# Editing an antibody Fv against Centromere protein X

The starting design is an antibody Fv whose heavy chain (HC) and light chain (LC) sit against a mostly helical surface of Centromere protein X from Ursus. All structures and binding outcomes here are computed, and none comes from an assay.

Target: MEETGGGFRKDLVSKLLQLHFTDGKTKVSGDALWLMAELLTIFVVETAVRSIRQAQAEDLALVDVDQLEKVLPQLLLDF

Starting design: VH: QVQLVQSGPEVKKPGTSMKISCKASGFNIALLVIQWVRQARGQRLEWIGWIKVLLNLTNYAQKFQERVTITRDMSTSTAYMELSSLRSEDTAVYYCAARKAFVPSKQYWGQGTLVTVSS VL: DIQMTQSPSSLSASVGDRVTITCRASQSVGTNLNWYQQKPGRAPKLLIYAATNLDSGVPSRFSGSGSGTDFTLTISSLQPEDFATYYCQQTYSVPYTFGQGTKLEIK

Here is the predicted structure of the unmutated complex.
Amino acid sequence: MEETGGGFRKDLVSKLLQLHFTDGKTKVSGDALWLMAELLTIFVVETAVRSIRQAQAEDLALVDVDQLEKVLPQLLLDF
Amino acid sequence: QVQLVQSGPEVKKPGTSMKISCKASGFNIALLVIQWVRQARGQRLEWIGWIKVLLNLTNYAQKFQERVTITRDMSTSTAYMELSSLRSEDTAVYYCAARKAFVPSKQYWGQGTLVTVSS
Amino acid sequence: DIQMTQSPSSLSASVGDRVTITCRASQSVGTNLNWYQQKPGRAPKLLIYAATNLDSGVPSRFSGSGSGTDFTLTISSLQPEDFATYYCQQTYSVPYTFGQGTKLEIK
């Protein structure tokens, strides 16, 4: 099922980037913001899916840092 | 929903090249990993290579390394696979298949392109 | 290259049967193993990824098991639409090689 309705907002991504631009001249295009927002959404959703599956495999009701530590290495390789 | 549409069938002579297009729609091609696979009549599937579109990074099976080039054009949302120095044993149906970056599930397959190499 | 060997090469079974197909890798691939279904004239369809995970939209009668070198695809109650050829594919190292296929025929 394709994910719809959830994701990172472009205005949030834009504001986060602007916190790290200290000159008044640098801008980020709308296309670049859309790409970054979508990339972040995919990463976060897939992290959640794997972390929930990991917690279930351990008979846990909570996803904690331990579950993230177990799933992130392979997730980062799966780009 | 991601859809992949491939270019039509080709008949080629030995020693020439062929180039198949794979047009992606319904999703930003930059966030896809596109692989190429072929299947000769009655044979197993054979993996050729992939492209990580955003990175413009490719990896090829050693068997094809000297003859294959996989490219993309993000402005037309299209990936390409070119195979040079064609031989009769290259006759096969060629597929492109995509997944989203990070996501090993939900693969999207093109319809296949028959390439026939004969004199 | 990692060689993938499937068993059996072909199989006849009746509707309702439990069917098991095996796949052996020439070296460990961990859980990096996909299963595909292919019907004549069609592109392959992913059934199982990472050895055990059912892809979305795939009926629950399909399941995968195994790790390392020995893997199994199981269909718990065969249906008429399951007539197809089944392939395993390792996704551990390039080239991502496929098994030779198992043709499943309905009696």
């Amino acid at each position: 099922m394709e994910e719809t309705g959830g994701g990172f907002r472009k205005d949030l991504v834009s504001k986060l980037l602007q916190l790290h631009f200290t000159d008044g001249k640098t801008k980020v295009s709308g296309d670049a913001l859309w790409l970054m927002a979508e990339l972040l959404t995919i990463f976060v959703v897939e992290t959640a899916v794997r972390s929930i599956r990991q917690a279930q495999a351990e008979d846990l009701a909570l996803v904690d840092v331990d579950q993230l530590e177990k799933v992130l290495p392979q997730l980062l390789l799966d780009f | 929903q991601v859809q992949l549409v491939q270019s039509g069938p080709e008949v080629k002579k030995p020693g020439t090249s062929m180039k198949i297009s794979c047009k992606a729609s319904g999703f930003n091609i930059a966030l896809l990993v596109i692989q190429w696979v072929r299947q000769a009549r009655g044979q197993r599937l054979e993996w050729i290579g992939w492209i990580k579109v955003l990175l413009n990074l490719t990896n090829y099976a050693q068997k094809f390394q000297e003859r294959v080039t996989i490219t993309r054009d993000m402005s037309t949302s299209t990936a390409y696979m070119e195979l040079s120095s064609l031989r009769s044993e290259d006759t096969a149906v060629y597929y492109c298949a995509a997944r989203k970056a990070f996501v090993p599930s939900k693969q999207y397959w093109g319809q296949g392109t028959l390439v026939t190499v004969s004199s | 290259d990692i060689q993938m060997t499937q068993s059996p090469s072909s199989l006849s079974a009746s509707v309702g049967d439990r069917v098991t197909i095996t796949c052996r890798a020439s070296q460990s691939v961990g859980t990096n193993l996909n299963w595909y279904q292919q019907k004549p004239g069609r592109a392959p369809k992913l059934l199982i990824y990472a050895a055990t995970n059912l892809d979305s939209g795939v009926p629950s009668r399909f399941s995968g098991s195994g790790s390392g070198t020995d893997f199994t695809l199981t269909i718990s109650s065969l249906q008429p639409e399951d007539f197809a050829t089944y392939y395993c594919q390792q996704t551990y190292s390039v080239p991502y090689t496929f098994g030779q296929g198992t043709k499943l025929e309905i009696k």

Numbering is sequential along each chain, and binder residues always carry HC or LC.

In CDR-H1, HC L31 lies against target L35, E38, L39 and I42, with HC F27 sharing E38 and I42. HC K52, L54, L55, A101 and F102 gather around the target's C-terminal F79, while HC K52, R99 and F102 hydrogen-bond to the backbone at that end. HC V103 meets target E46, and LC Y49 and N53 meet target R53.

## Round 1: HC F102Y

Problem: What does adding a hydroxyl to this CDR-H3 ring do?

Solution: HC F102Y sharply reduces predicted binding. The phenylalanine nestles among target F43, L75 and F79, whereas the tyrosine variant cannot be placed reliably. This hydrophobic pocket probably lacks either room or a polar partner for the hydroxyl.

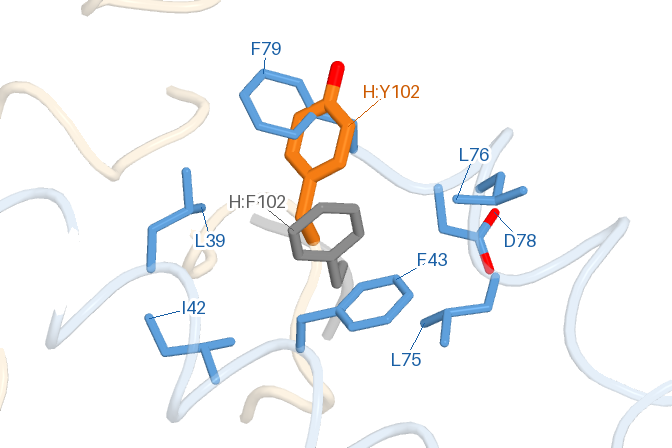
HC F102Y is laid onto the earlier pose, with the old side chain gray, the new one orange, and target residues including F43, L75 and F79 blue. Throughout, dashed lines are the polar contacts of just the one model drawn; the discussion ignores those that don't recur across predictions.

## Round 2: HC F27S

Problem: What happens when this CDR-H1 phenylalanine shrinks to serine?

Solution: With HC F27S, predicted binding is essentially unchanged. The ring rests on target E38 and I42, and serine keeps no lasting contact, so that packing appears dispensable. The starting design remains the running best.

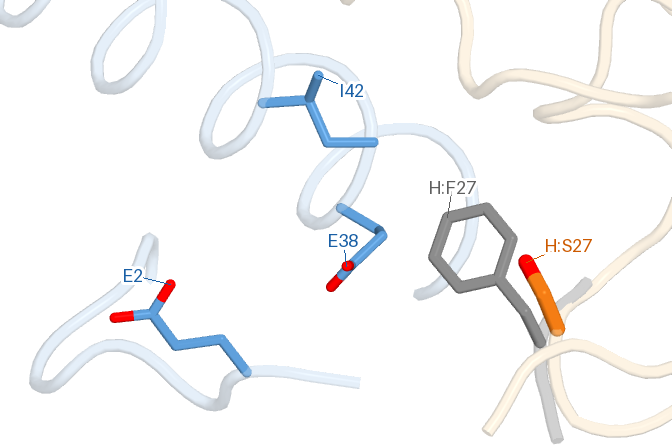
HC F27S is shown with target E2, E38 and I42.

## Round 3: HC K100Y

Problem: How does tyrosine compare with lysine at this CDR-H3 position?

Solution: HC K100Y leaves predicted affinity about level and is not kept. Lysine has no steady partner on the target. Tyrosine reaches target I42, but HC F27 loses touch with target E38, and the two changes may offset each other.

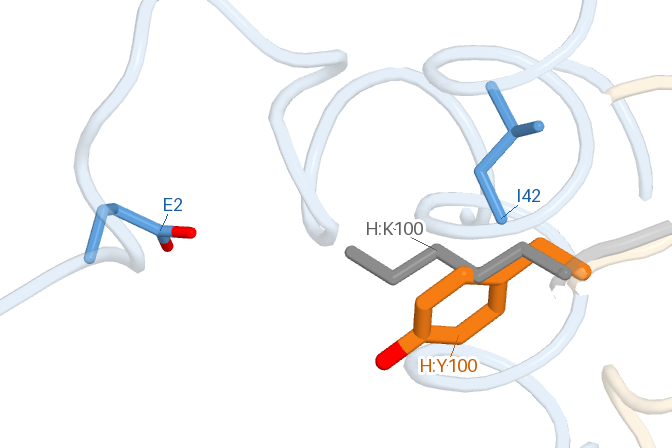
HC K100Y appears beside target E2 and I42.

## Round 4: HC G26A

Problem: Does adding a methyl group to this CDR-H1 glycine matter?

Solution: HC G26A makes no appreciable difference to predicted binding. Neither residue stays in contact with the target, and the loop seems to tolerate the less flexible alanine. Glycine stays.

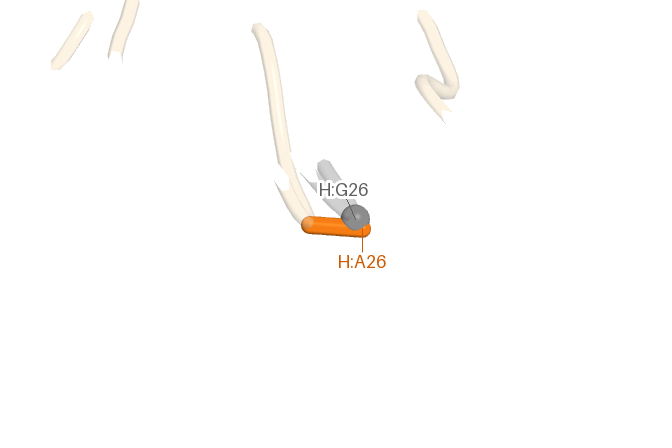
HC G26A is shown with no target residue close enough to draw.

## Round 5: HC K52I + HC K106E

Problem: What follows from replacing a lysine in both CDR-H2 and CDR-H3?

Solution: HC K52I + HC K106E is a far poorer predicted binder, with no dependable pose. HC K52 lies against target F79 and hydrogen-bonds to its backbone, which an isoleucine side chain cannot do. HC K106 has no steady contact, but glutamate adds negative charge to a binder facing several acidic residues. Either edit could be responsible, and both are dropped.

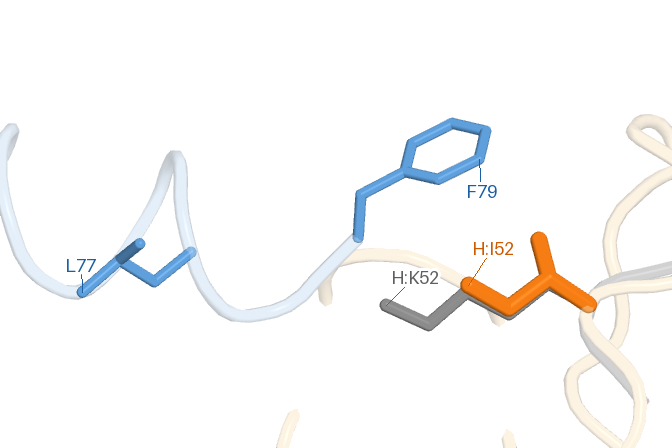
HC K52I is laid onto the earlier pose near target L77 and F79.

## Round 6: HC K106H + LC N53L

Problem: How does the design fare with histidine in CDR-H3 and leucine in CDR-L2?

Solution: HC K106H + LC N53L improves predicted binding and becomes the running best. Like the lysine before it, HC H106 makes no lasting target contact. LC L53 rests against target R53 as the asparagine does, while LC Y49 loses its hydrogen bond to that arginine. Leucine may suit the arginine's hydrocarbon stretch, but the contacts do not clearly explain the gain, and neither edit can be credited alone.

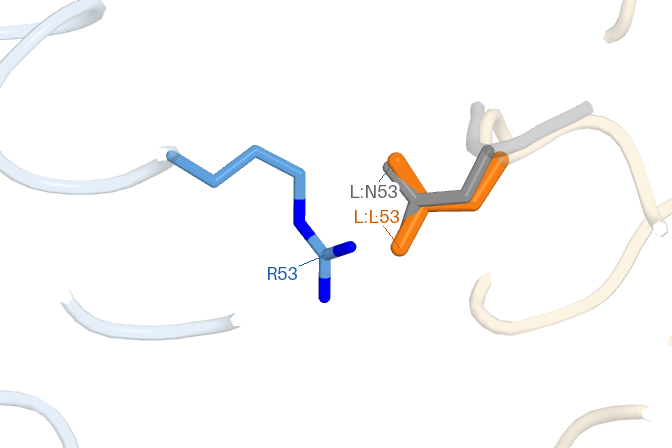
LC N53L is shown next to target R53.

## Round 7: HC R99I

Problem: What is the effect of trading this CDR-H3 arginine for isoleucine?

Solution: Predicted affinity is much lower with HC R99I. Arginine donates hydrogen bonds to the backbone of target D78 and F79. Isoleucine's short, nonpolar side chain cannot, which plausibly explains why the variant finds no convincing position on the target.

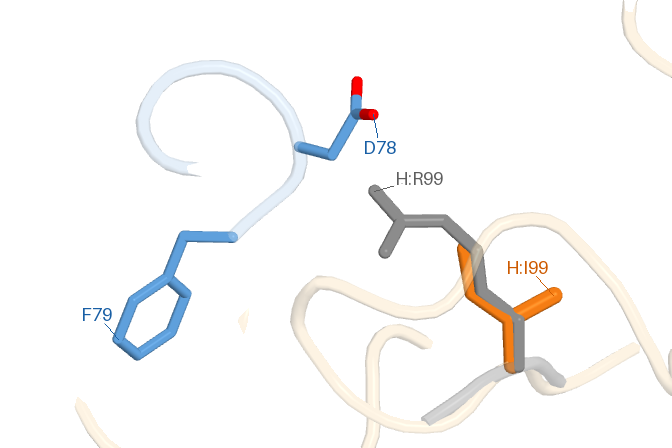
HC R99I is superimposed on the earlier pose with target D78 and F79.

## Round 8: HC A101V

Problem: What does a somewhat larger side chain do at this CDR-H3 position?

Solution: HC A101V gives a better predicted binder and is carried forward. Both alanine and valine touch target F79. Valine's extra methyl groups probably fill the space beside that residue more fully, burying more nonpolar surface against the same partner.

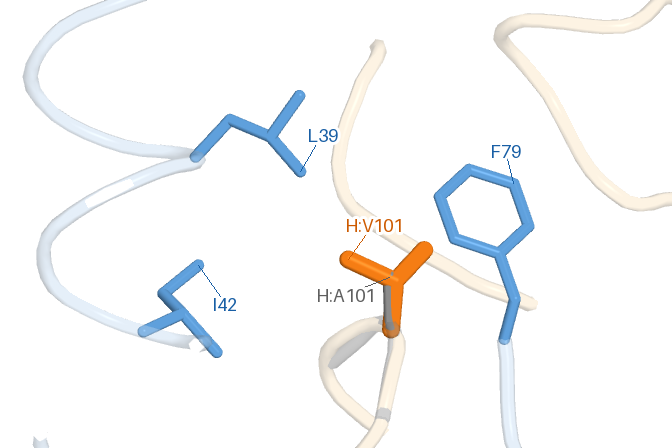
HC A101V is shown among target L39, I42 and F79.

## Round 9: HC V101K

Problem: How does lysine behave at the same position?

Solution: With HC V101K, the modelled interface deteriorates severely. Valine's packing against target F79 gives way to an uncertain pose. Alanine, valine and lysine together suggest a snug nonpolar site where a long, charged side chain is costly to bury. Valine stays.

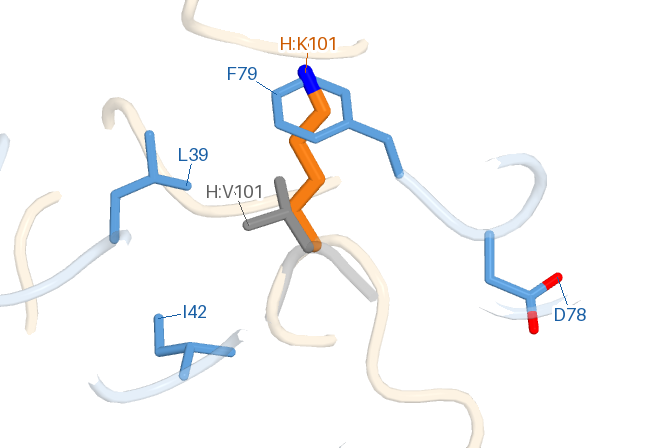
HC V101K is laid onto the earlier pose near target L39, I42, D78 and F79.

## Round 10: HC F102D

Problem: What happens if this CDR-H3 ring becomes a small acid?

Solution: HC F102D greatly reduces predicted binding. In the running best, phenylalanine contacts target I42, F43, L75 and F79, and its backbone hydrogen-bonds to target R50 and D78. The variant has no reliable placement. Aspartate would likely leave the pocket underfilled and bring negative charge near target E46 and D78.

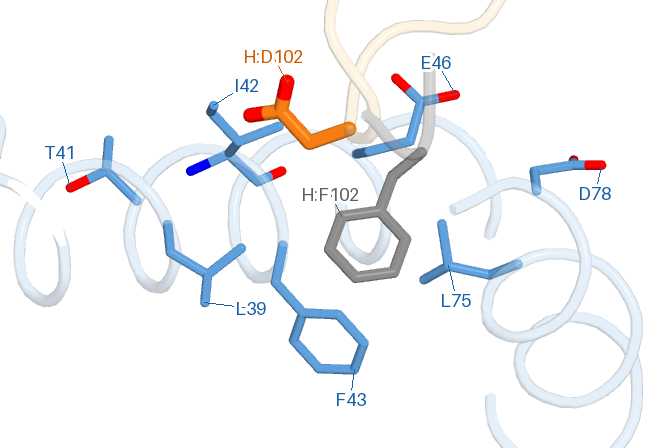
HC F102D is overlaid on the earlier pose with target residues including F43, E46, L75 and D78.

## Round 11: HC R99N + HC F102V

Problem: How do a shorter polar residue and a smaller hydrophobic one fare together in CDR-H3?

Solution: HC R99N + HC F102V is a much poorer predicted binder, and its pose is doubtful. Asparagine may be too short to reproduce arginine's bonds to target D78 and F79, and valine too small to fill the ring's pocket. Their separate effects cannot be told apart.

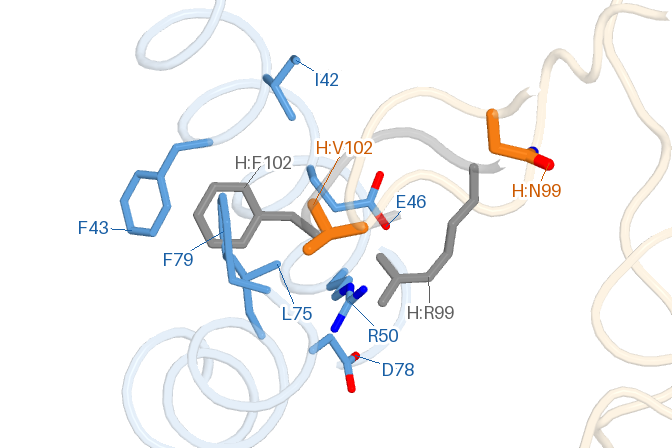
HC R99N + HC F102V is shown with target residues including F43, L75, D78 and F79.

## Round 12: HC P104I

Problem: What comes of exchanging this CDR-H3 proline for isoleucine?

Solution: Predicted affinity is higher with HC P104I, which joins the running best. Proline only grazes target E46 and R50, whereas isoleucine settles against target D78. The added packing may account for the gain, though freeing the backbone from proline's ring could also contribute.

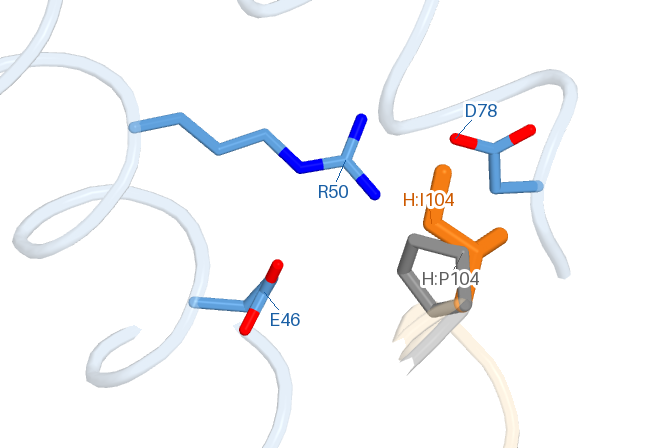
HC P104I appears with target E46, R50 and D78.

## Round 13: HC K52W + HC F102V

Problem: What if CDR-H2 gains an aromatic side chain while CDR-H3 gives one up?

Solution: HC K52W + HC F102V strongly reduces predicted binding and yields no trustworthy pose. Tryptophan is unlikely to reproduce lysine's bond to the backbone of target F79, and valine offers less surface to target F43 and L75. HC F102V also features in round 11 but is never tried alone, so its share is uncertain.

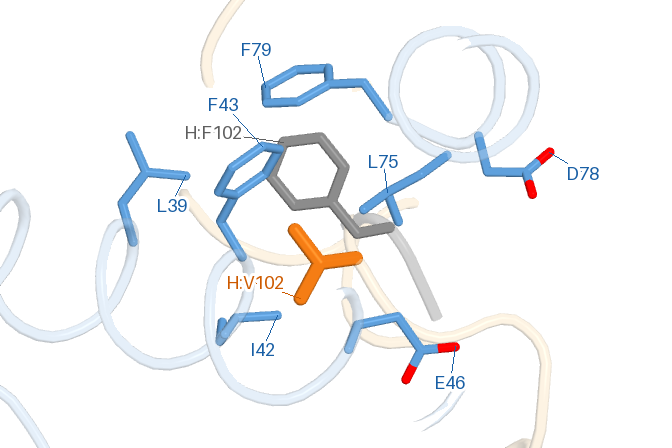
HC F102V is laid onto the earlier pose among target residues including I42, F43, L75 and F79.

## Round 14: HC N28H + HC L55I

Problem: What do histidine in CDR-H1 and isoleucine in CDR-H2 change?

Solution: HC N28H + HC L55I leaves predicted binding about the same, and neither edit is kept. Asparagine just brushes target L35, while histidine lies against target W34 and L35, and HC A30 also gains contact with target L35. HC I55 preserves leucine's contact with target F79. The added contacts bring no evident benefit.

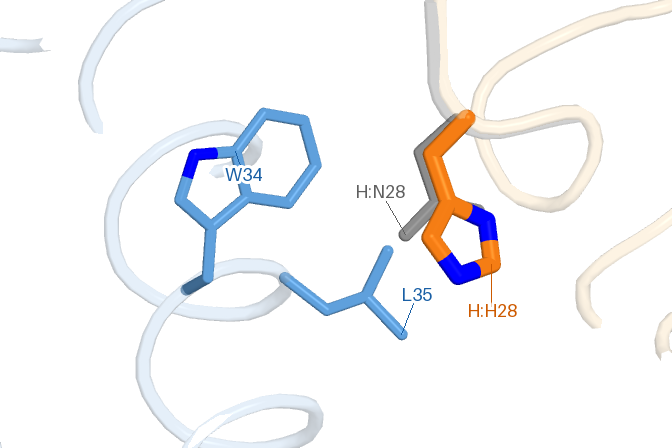
HC N28H is shown beside target W34 and L35.

## Round 15: LC Y92N

Problem: How does the design respond to asparagine in place of this CDR-L3 tyrosine?

Solution: LC Y92N is a comparable predicted binder, so the running best stands. Neither side chain steadily engages the target, which probably explains the indifference.

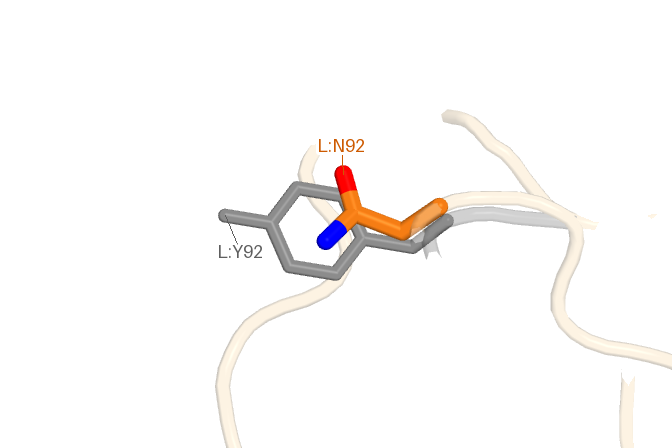
LC Y92N is shown with no target residue near enough to draw.

## Round 16: HC N28H

Problem: What does the CDR-H1 histidine do on its own?

Solution: With HC N28H alone, predicted affinity is essentially unchanged, and the edit is not kept. Histidine again meets target W34 and L35, and HC A30 again reaches target L35. It is therefore unlikely that HC L55I masks a gain in round 14. This patch seems to add little.

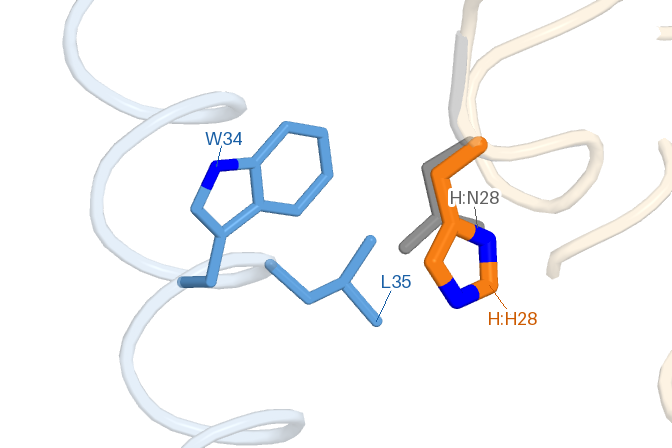
HC N28H appears with target W34 and L35.

## The resulting design

The overall best comes from round 12 and carries HC A101V + HC P104I + HC K106H + LC N53L. It is a far better predicted binder than the start, although its interface is modelled with only moderate confidence.

Final design: VH: QVQLVQSGPEVKKPGTSMKISCKASGFNIALLVIQWVRQARGQRLEWIGWIKVLLNLTNYAQKFQERVTITRDMSTSTAYMELSSLRSEDTAVYYCAARKVFVISHQYWGQGTLVTVSS VL: DIQMTQSPSSLSASVGDRVTITCRASQSVGTNLNWYQQKPGRAPKLLIYAATLLDSGVPSRFSGSGSGTDFTLTISSLQPEDFATYYCQQTYSVPYTFGQGTKLEIK

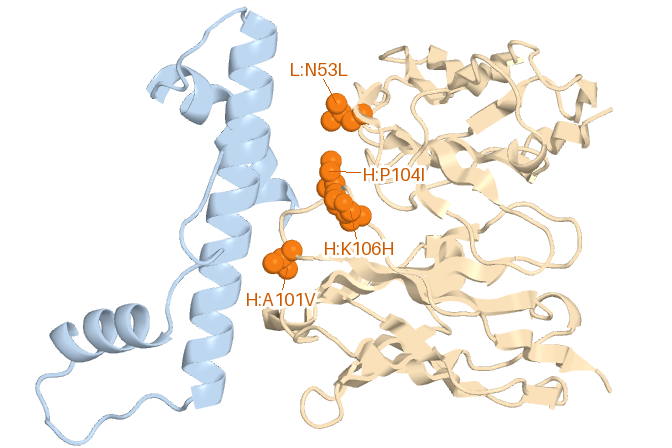
The whole final complex shows the target in pale blue, the binder in pale orange, and side chains that differ from the start as orange spheres.

## What this target wants from a binder

The predictions favor a close grip on target D78 and F79 and the neighboring hydrophobic pocket. HC F102 fills that pocket with a plain aromatic ring, while HC R99 and HC K52 supply long, positively charged donors to the target backbone. The case for HC K52 is less certain, since it is only ever edited in pairs.

Around this core, the predictions favor branched nonpolar side chains: HC V101 against target F79 and HC I104 against target D78. LC L53, beside target R53, is favored in combination with HC H106. HC L31, never edited, covers the helix from target L35 to I42, and HC L55 adds packing on target F79.

The predictions argue against a hydroxyl or an acid at HC 102, lysine at HC 101, and removing the donors to the target backbone. They offer little reward for extra contact at target W34 and L35, or for a ring at HC 27 or HC 100.